# Side-chain replacements in a nanobody against a DUF2442 protein

The target was a DUF2442 domain-containing protein from Acetobacteraceae, possibly just one domain of it. Its site consisted mainly of hydrophobic strand residues and neighbouring loops.

Target sequence: MKHHHFHVCGGQIWTPLFRGREKRIVLECSIGRVGFVTDTQQPADGIIYETVSDFQKWVMIHEAAAIQWD

Starting nanobody (VHH): QVQLQESGGGLVQPGGSLRLSCAASGFTSSIEMMYWVRQAPEKGLEWVSTILMSNGGTYYKDSVKGRFTVSRDNAKNTLYLQMNSLKPEDAAQYYCAAVEIPYGIQSNYRGQGTQVTVSS

Modelled complex:
Amino acid sequence: MKHHHFHVCGGQIWTPLFRGREKRIVLECSIGRVGFVTDTQQPADGIIYETVSDFQKWVMIHEAAAIQWD
Amino acid sequence: QVQLQESGGGLVQPGGSLRLSCAASGFTSSIEMMYWVRQAPEKGLEWVSTILMSNGGTYYKDSVKGRFTVSRDNAKNTLYLQMNSLKPEDAAQYYCAAVEIPYGIQSNYRGQGTQVTVSS
Repeated sequence: MKHHHFHVCGGQIWTPLFRGREKRIVLECSIGRVGFVTDTQQPADGIIYETVSDFQKWVMIHEAAAIQWD
Repeated sequence: QVQLQESGGGLVQPGGSLRLSCAASGFTSSIEMMYWVRQAPEKGLEWVSTILMSNGGTYYKDSVKGRFTVSRDNAKNTLYLQMNSLKPEDAAQYYCAAVEIPYGIQSNYRGQGTQVTVSS
């Protein structure tokens, strides 16, 4: 089975394949960590942090897409 | 064409303040978010702060919380970063960025940057 790598970086909005599932808005990427918020949370709920690996798993599970930019 | 132009950088002593501005023009649809990133010499880009247009939420890197405030003037289409209690580690080229999603296609834009120098 082929391992898929893609870059997660600040400014991306990752949208799951199926409607009605929450989007992830990436604010920060640092070494090994991704800081993001969801489109369903309140501003006061704060930033969610995950490892890059866990974020990538979520992307794969939900077949999420974001358009990469410069 | 979308254009972002930063200004307001300069030289300041530790503990000082600066206000950065980012004039934005040429958007054809709603801006989804605007944010500030910075780059110090020999370092990668570092996220500083974001304002989301969907819910008005503002977010900050932990090291700048309480010192920096991001805001936007919709009438002037201008993003601001008020930087107080500046430290040597805040010295960097600061870039304004914006995201729009015309017709479901995400586009990201970034300005040329403005330099912030902090020295005693």

Nothing here was measured experimentally; all structures and binding effects were computational predictions. Numbering is sequential along each chain, not an antibody scheme.

Initially, the binder's CDR1 and CDR3 covered target Gly11 and Ile13, while CDR2 and framework Trp47 gathered around target Leu27 and Ile47. Each variant was compared with the parent sequence, meaning the best design at that point.

## 1. Ile105Gly

Computed against the parent sequence, Ile105Gly was about flat for binding. This CDR3 position only grazed target Ile67 with either residue, so the side chain apparently contributed little here. The parent stayed.

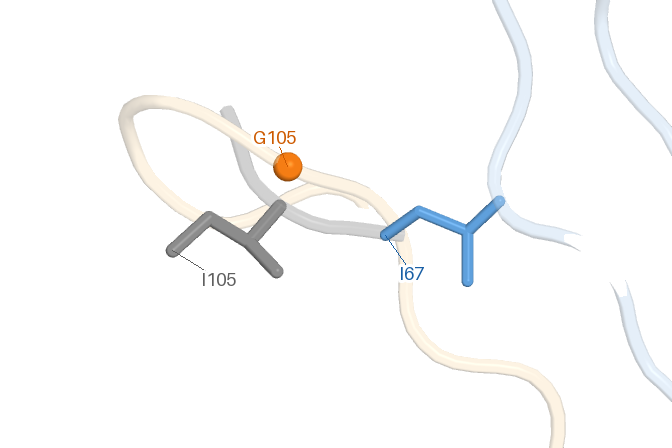
Ile105Gly beside target Ile67, with the old side chain gray, the new one orange and target residues blue. Here and below, any dashes link polar atoms that lie close in one sampled model; the text follows the consensus of the predictions, so the two can differ.

## 2. Tyr59Gln

With Tyr59Gln applied, predicted binding was greatly reduced. The CDR2 tyrosine had rested on target Leu27, Val37 and Ile47, and the variant could not be placed reliably. A polar amide was probably a poor cover for that hydrophobic patch.

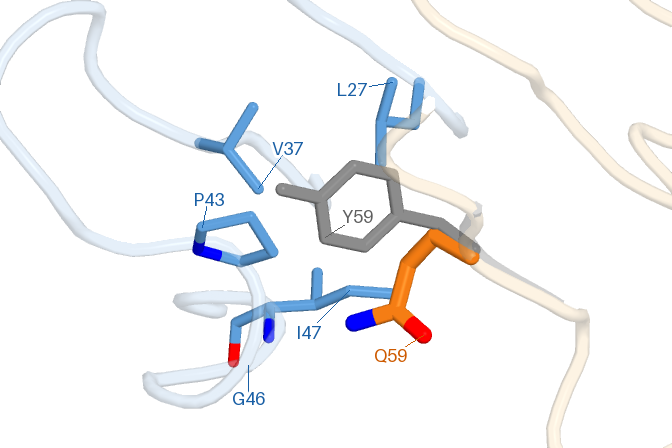
Tyr59Gln laid onto the earlier pose, with target Leu27, Val37 and Ile47.

## 3. Pro102Arg

Pro102Arg was classed as roughly affinity-neutral in the prediction and was not kept. Neither residue held a lasting target contact from this CDR3 position, although binder Val99 gained packing against target Gly11.

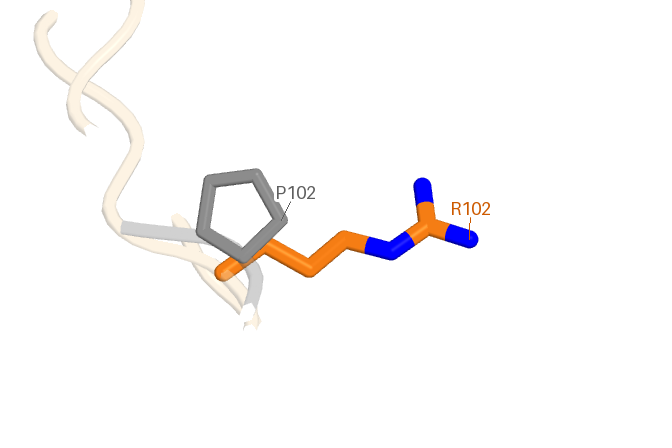
Pro102Arg, with no target residue close enough to draw.

## 4. Thr50Phe and Gln106Glu

The thing to know about Thr50Phe with Gln106Glu is that the pair greatly weakened the modelled interaction. CDR2 Thr50 had touched target Leu27, and CDR3 Gln106 had hydrogen-bonded to the backbone of target Gly11 and Ile13. No dependable pose emerged. Crowding by the ring or loss of the amide donor could have been responsible.

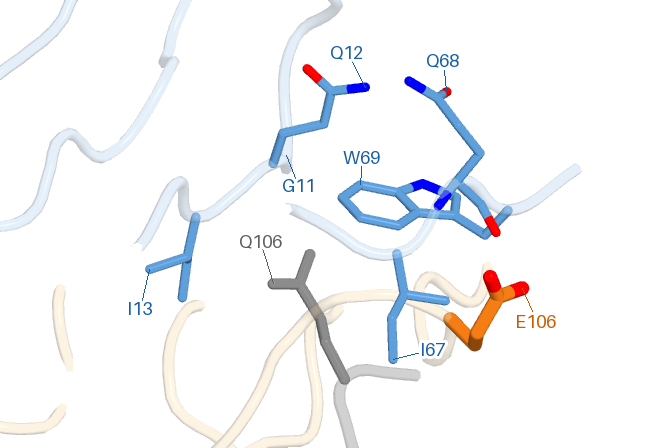
Gln106Glu laid onto the earlier pose, with target Gly11, Ile13 and Trp69.

## 5. Met33Gln and Tyr35Gln

Computed against the parent, Met33Gln with Tyr35Gln was strongly negative for binding. Both original CDR1 residues had covered target Gly11, with the methionine also reaching target Ile13 and Ile25. The variant's placement was uncertain, perhaps because amides suited this nonpolar surface poorly.

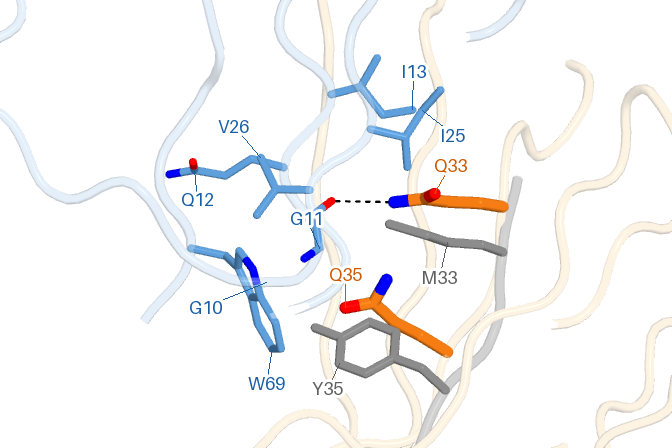
Met33Gln and Tyr35Gln with target Gly11, Ile13 and Ile25.

## 6. Tyr35Phe and Tyr59Trp

With Tyr35Phe and Tyr59Trp applied, expected binding was reduced. One replacement removed a hydroxyl near target Gly11, and the other enlarged the ring over target Leu27, Val37 and Ile47. Keeping both positions aromatic was not enough to give a convincing pose.

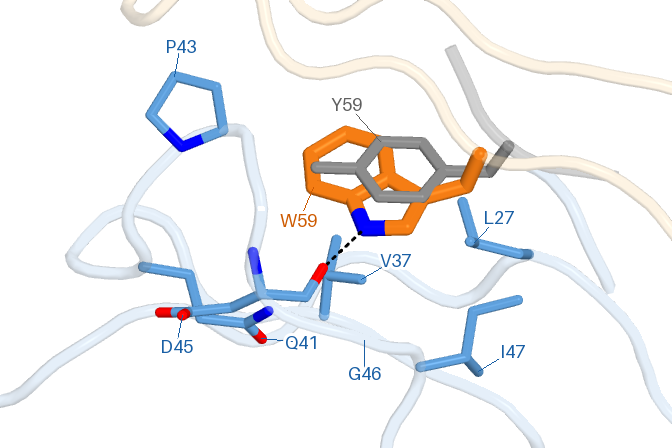
Tyr59Trp with target Leu27, Val37 and Ile47.

## 7. Met53Phe and Pro102Arg

Met53Phe with Pro102Arg was predicted to be affinity-enhancing, and both entered the parent sequence. Neither position touched the target steadily, but binder Val99 gained packing on target Gly11, and binder Gln106 formed a backbone-to-backbone hydrogen bond with target Ile67. Since Pro102Arg alone had been flat, CDR2 Phe53 probably helped indirectly, alone or with the arginine.

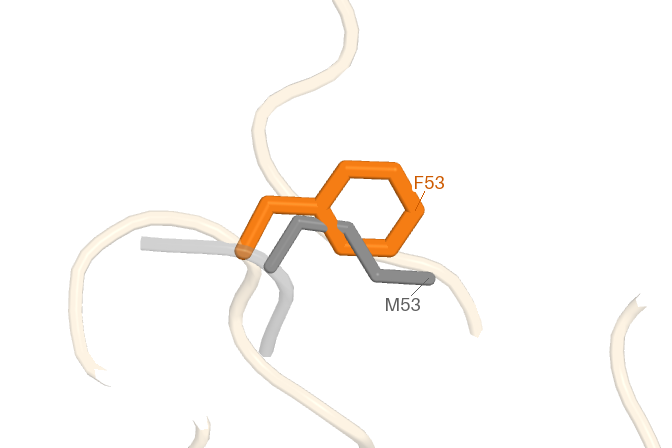
Met53Phe, with no target residue near enough to show.

## 8. Tyr35Ser and Gly57Leu

The point about Tyr35Ser with Gly57Leu is that they sharply weakened the predicted interaction. CDR2 Leu57 reached target Pro43, but the short serine lost the tyrosine's contact with target Gly11. Binder Gln106 also lost hydrogen bonds to target Ile13 and Ile67, and binder Ile105 came off target Trp69. Those losses apparently outweighed the new packing.

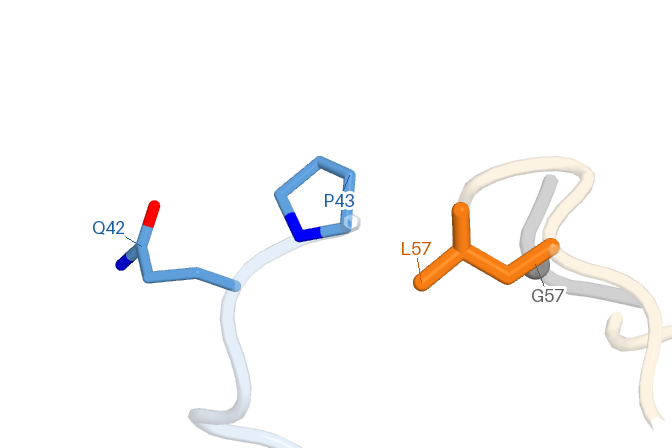
Gly57Leu with target Gln42 and Pro43.

## 9. Gln106Glu and Asn108Thr

Computed against the parent, Gln106Glu with Asn108Thr was heavily negative for binding. Binder Gln106 had hydrogen-bonded to the backbone of target Ile13, Ile67 and Trp69, whereas glutamate merely leaned on target Ile67. Binder Thr108 lost the asparagine's bonds to target Gly11 and Gln68. A carboxylate cannot donate to backbone carbonyls, which may explain part of the loss.

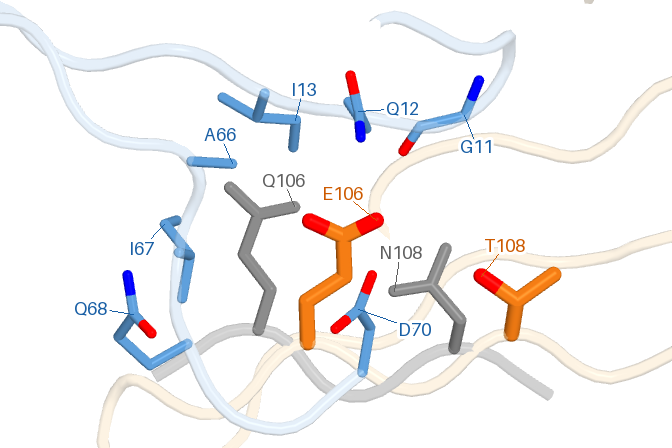
Gln106Glu and Asn108Thr with target Gly11, Ile13, Ile67 and Gln68.

## 10. Phe53Ile and Arg102Pro

With Phe53Ile and Arg102Pro applied, modelled binding was reduced. Neither position had a steady target contact before or after, yet binder Glu32, Val99 and Ile105 lost packing on target Ile13, Gly11 and Trp69, respectively. That suggested an effect through loop shape.

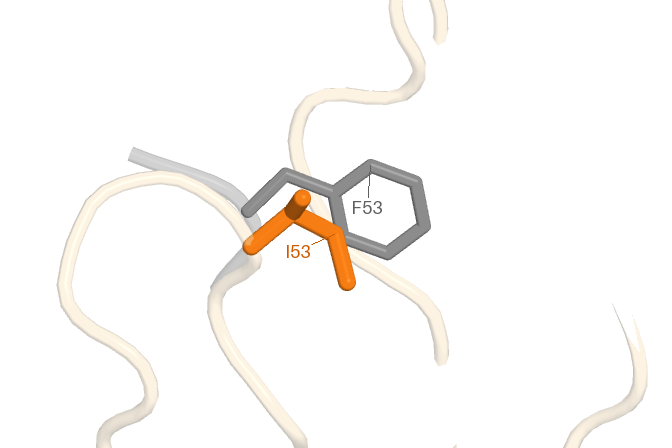
Phe53Ile, with no target residue within drawing range.

## 11. Tyr59Ser

Tyr59Ser was classed as strongly affinity-reducing in the prediction, and no trustworthy pose was found. Serine was presumably too small and polar to span target Leu27, Val37 and Ile47 as the ring had.

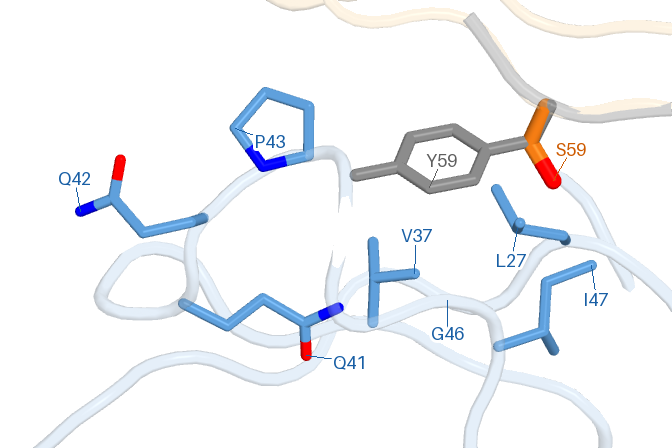
Tyr59Ser laid onto the earlier pose, with target Leu27, Val37 and Ile47.

## 12. Ser107Thr and Asn108Thr

The thing to know about Ser107Thr with Asn108Thr is that they strengthened the computed interaction, and both were carried forward. Binder Thr107 gained only a light touch on target Trp69, and Thr108 gave up hydrogen bonds to target Gly11 and Gln68. However, binder Ile105 gained packing on target Ile67 and Gln68, so the β-branched threonines may have repositioned CDR3. This also made Gln106Glu the likelier culprit in variant 9.

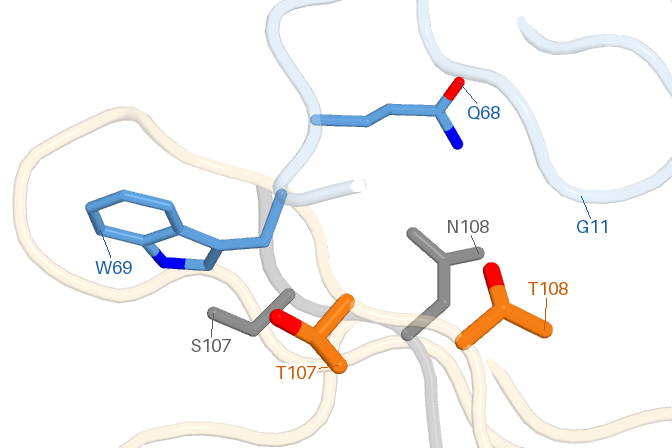
Ser107Thr and Asn108Thr with target Gly11, Gln68 and Trp69.

## 13. Ile105Gly

Computed against the current parent, Ile105Gly was positive for binding and was kept. Packing on target Ile67, Gln68 and Trp69 largely disappeared, but binder Gln106 gained a hydrogen bond to the backbone of target Gly11, and binder Asn55 settled on target Pro43. Glycine may have let the loop seat better. The same replacement had been flat in variant 1, so its value apparently depended on the intervening changes.

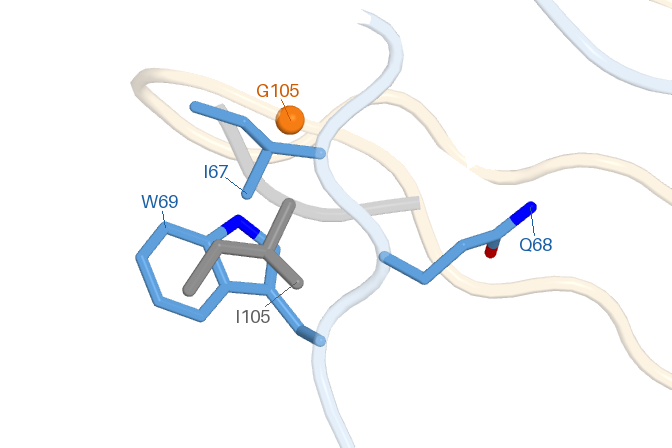
Ile105Gly with target Ile67, Gln68 and Trp69.

## 14. Tyr35Phe and Ile101Leu

With Tyr35Phe and Ile101Leu applied, predicted binding was roughly maintained, and the parent stayed. Binder Phe35 still covered target Gly11, and CDR3 Leu101 brushed target Ile13 as isoleucine had. The hydroxyl seemed dispensable, pointing toward Tyr59Trp as the problem in variant 6, although that parent differed.

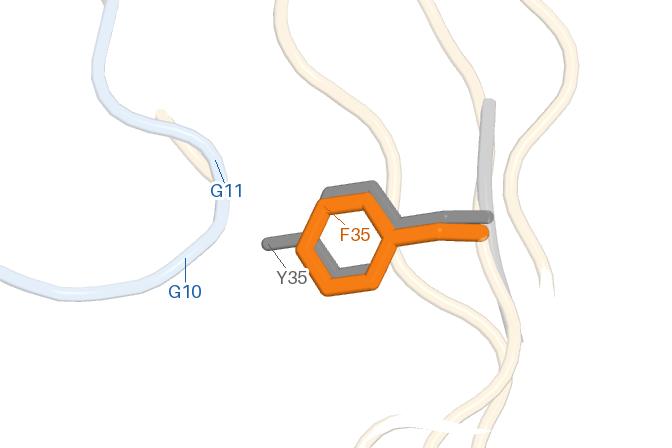
Tyr35Phe with target Gly10 and Gly11.

## 15. Met33Asp

Met33Asp was predicted to be severely affinity-reducing. Aspartate kept contact with target Ile13 and formed a salt bridge with target Lys23, but it lost target Gly11 and Ile25, and the binder adopted a different pose. The charge pair apparently could not replace methionine's hydrophobic fit.

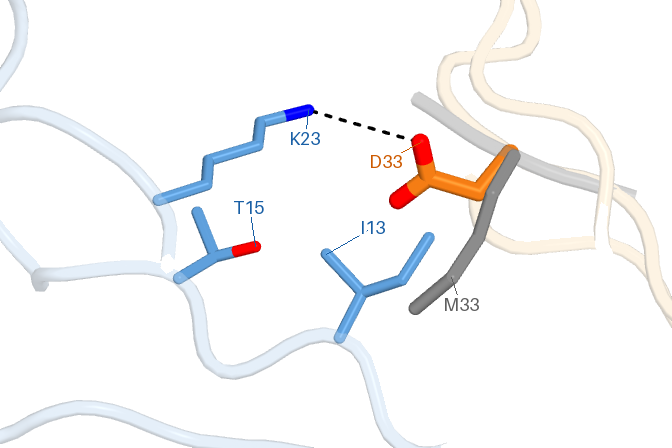
Met33Asp with target Ile13, Thr15 and Lys23, the old binder laid onto the new pose.

## 16. Gly105Asp

The point about Gly105Asp is that it greatly weakened the modelled interaction. Aspartate pressed against target Ile67, which glycine had only skimmed, while binder Gln106 lost its backbone pairing with target Ile67 and Trp69. A charge beside these hydrophobic residues may have displaced the loop.

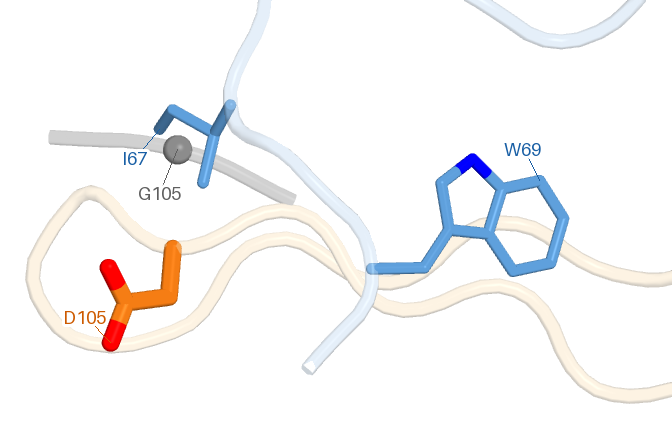
Gly105Asp with target Ile67 and Trp69.

## 17. Leu52Tyr

Computed against the parent, Leu52Tyr was strongly negative for binding. The CDR2 tyrosine kept leucine's contact with target Ile25 and added target Asp39, while binder Ile101 gained packing on target Ile13. These contacts did not explain the loss.

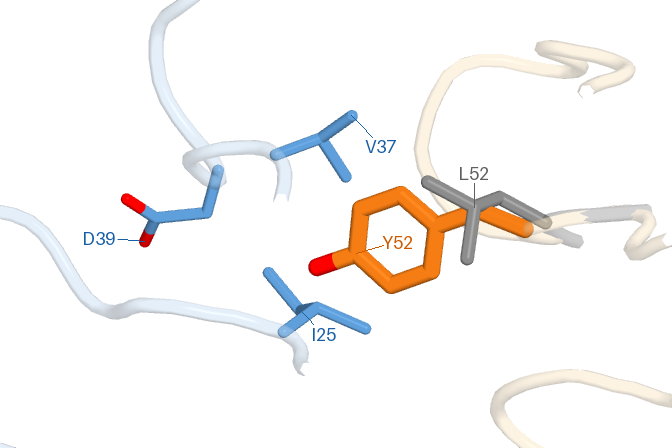
Leu52Tyr with target Ile25, Val37 and Asp39.

## 18. Val99Gln and Gly105Asn

With Val99Gln and Gly105Asn applied, expected binding was greatly reduced. In CDR3, Gln99 and Ile101 sat more firmly on target Gly11 and Ile13, respectively, while Asn105 only grazed target Ile67. Binder Met33 lost target Ile13, and binder Gln106 lost its backbone pairing with target Ile67 and Trp69. This resembled Gly105Asp, though either replacement could have contributed.

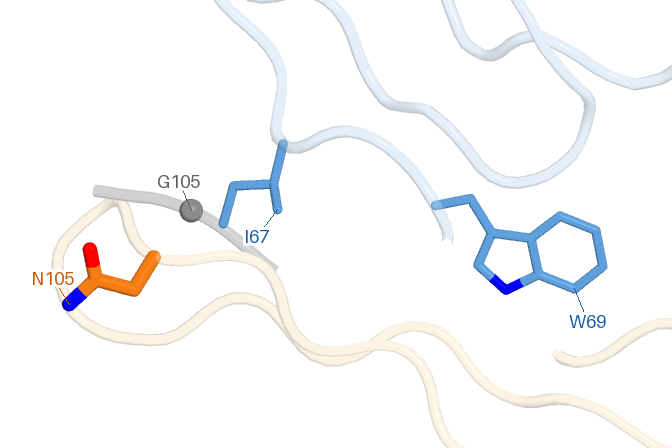
Gly105Asn with target Ile67 and Trp69.

## What this target wants from a binder

The best design was variant 13, carrying Met53Phe, Pro102Arg, Ile105Gly, Ser107Thr and Asn108Thr. Its predicted binding was far better than the starting design's, with moderate confidence in the interface.

Final sequence: QVQLQESGGGLVQPGGSLRLSCAASGFTSSIEMMYWVRQAPEKGLEWVSTILFSNGGTYYKDSVKGRFTVSRDNAKNTLYLQMNSLKPEDAAQYYCAAVEIRYGGQTTYRGQGTQVTVSS

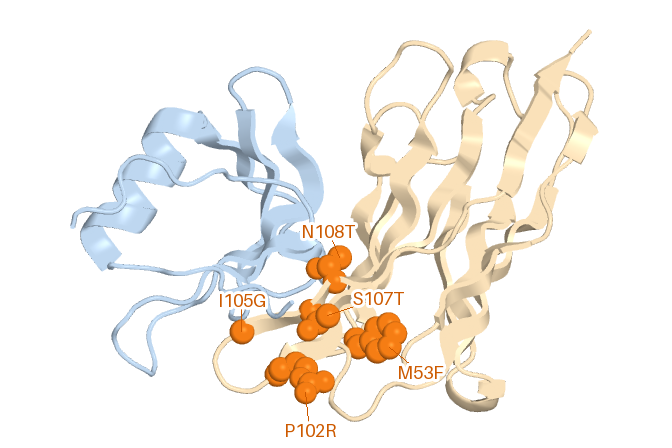
The final complex, with the target pale blue, the binder pale orange and side chains that differ from the start as orange spheres.

The predictions favored hydrophobic cover for the target's strands. Around target Gly11, Ile13 and Ile25, that meant binder Met33, Leu52 and an aromatic ring at position 35. Around target Leu27, Val37 and Ile47, it meant binder Tyr59 alongside Trp47 and Thr50. Binder Lys61 formed a salt bridge with target Glu28, though its importance was untested.

In CDR3, they favored a neutral Gln106, hydrogen-bonded to the backbone of target Gly11 and Ile13 and paired with that of target Ile67 and Trp69. Binder Arg102 and Tyr103 also engaged target Trp69 in the final model. The gains came with Phe53 plus Arg102, the threonine pair and then Gly105, and seemed largely indirect.

They disfavored small or polar substitutes at binder positions 33, 35 and 59, tyrosine at 52, aspartate at 105 and probably glutamate at 106. A new contact did not improve predicted binding when it came at the expense of Gln106's backbone pairing.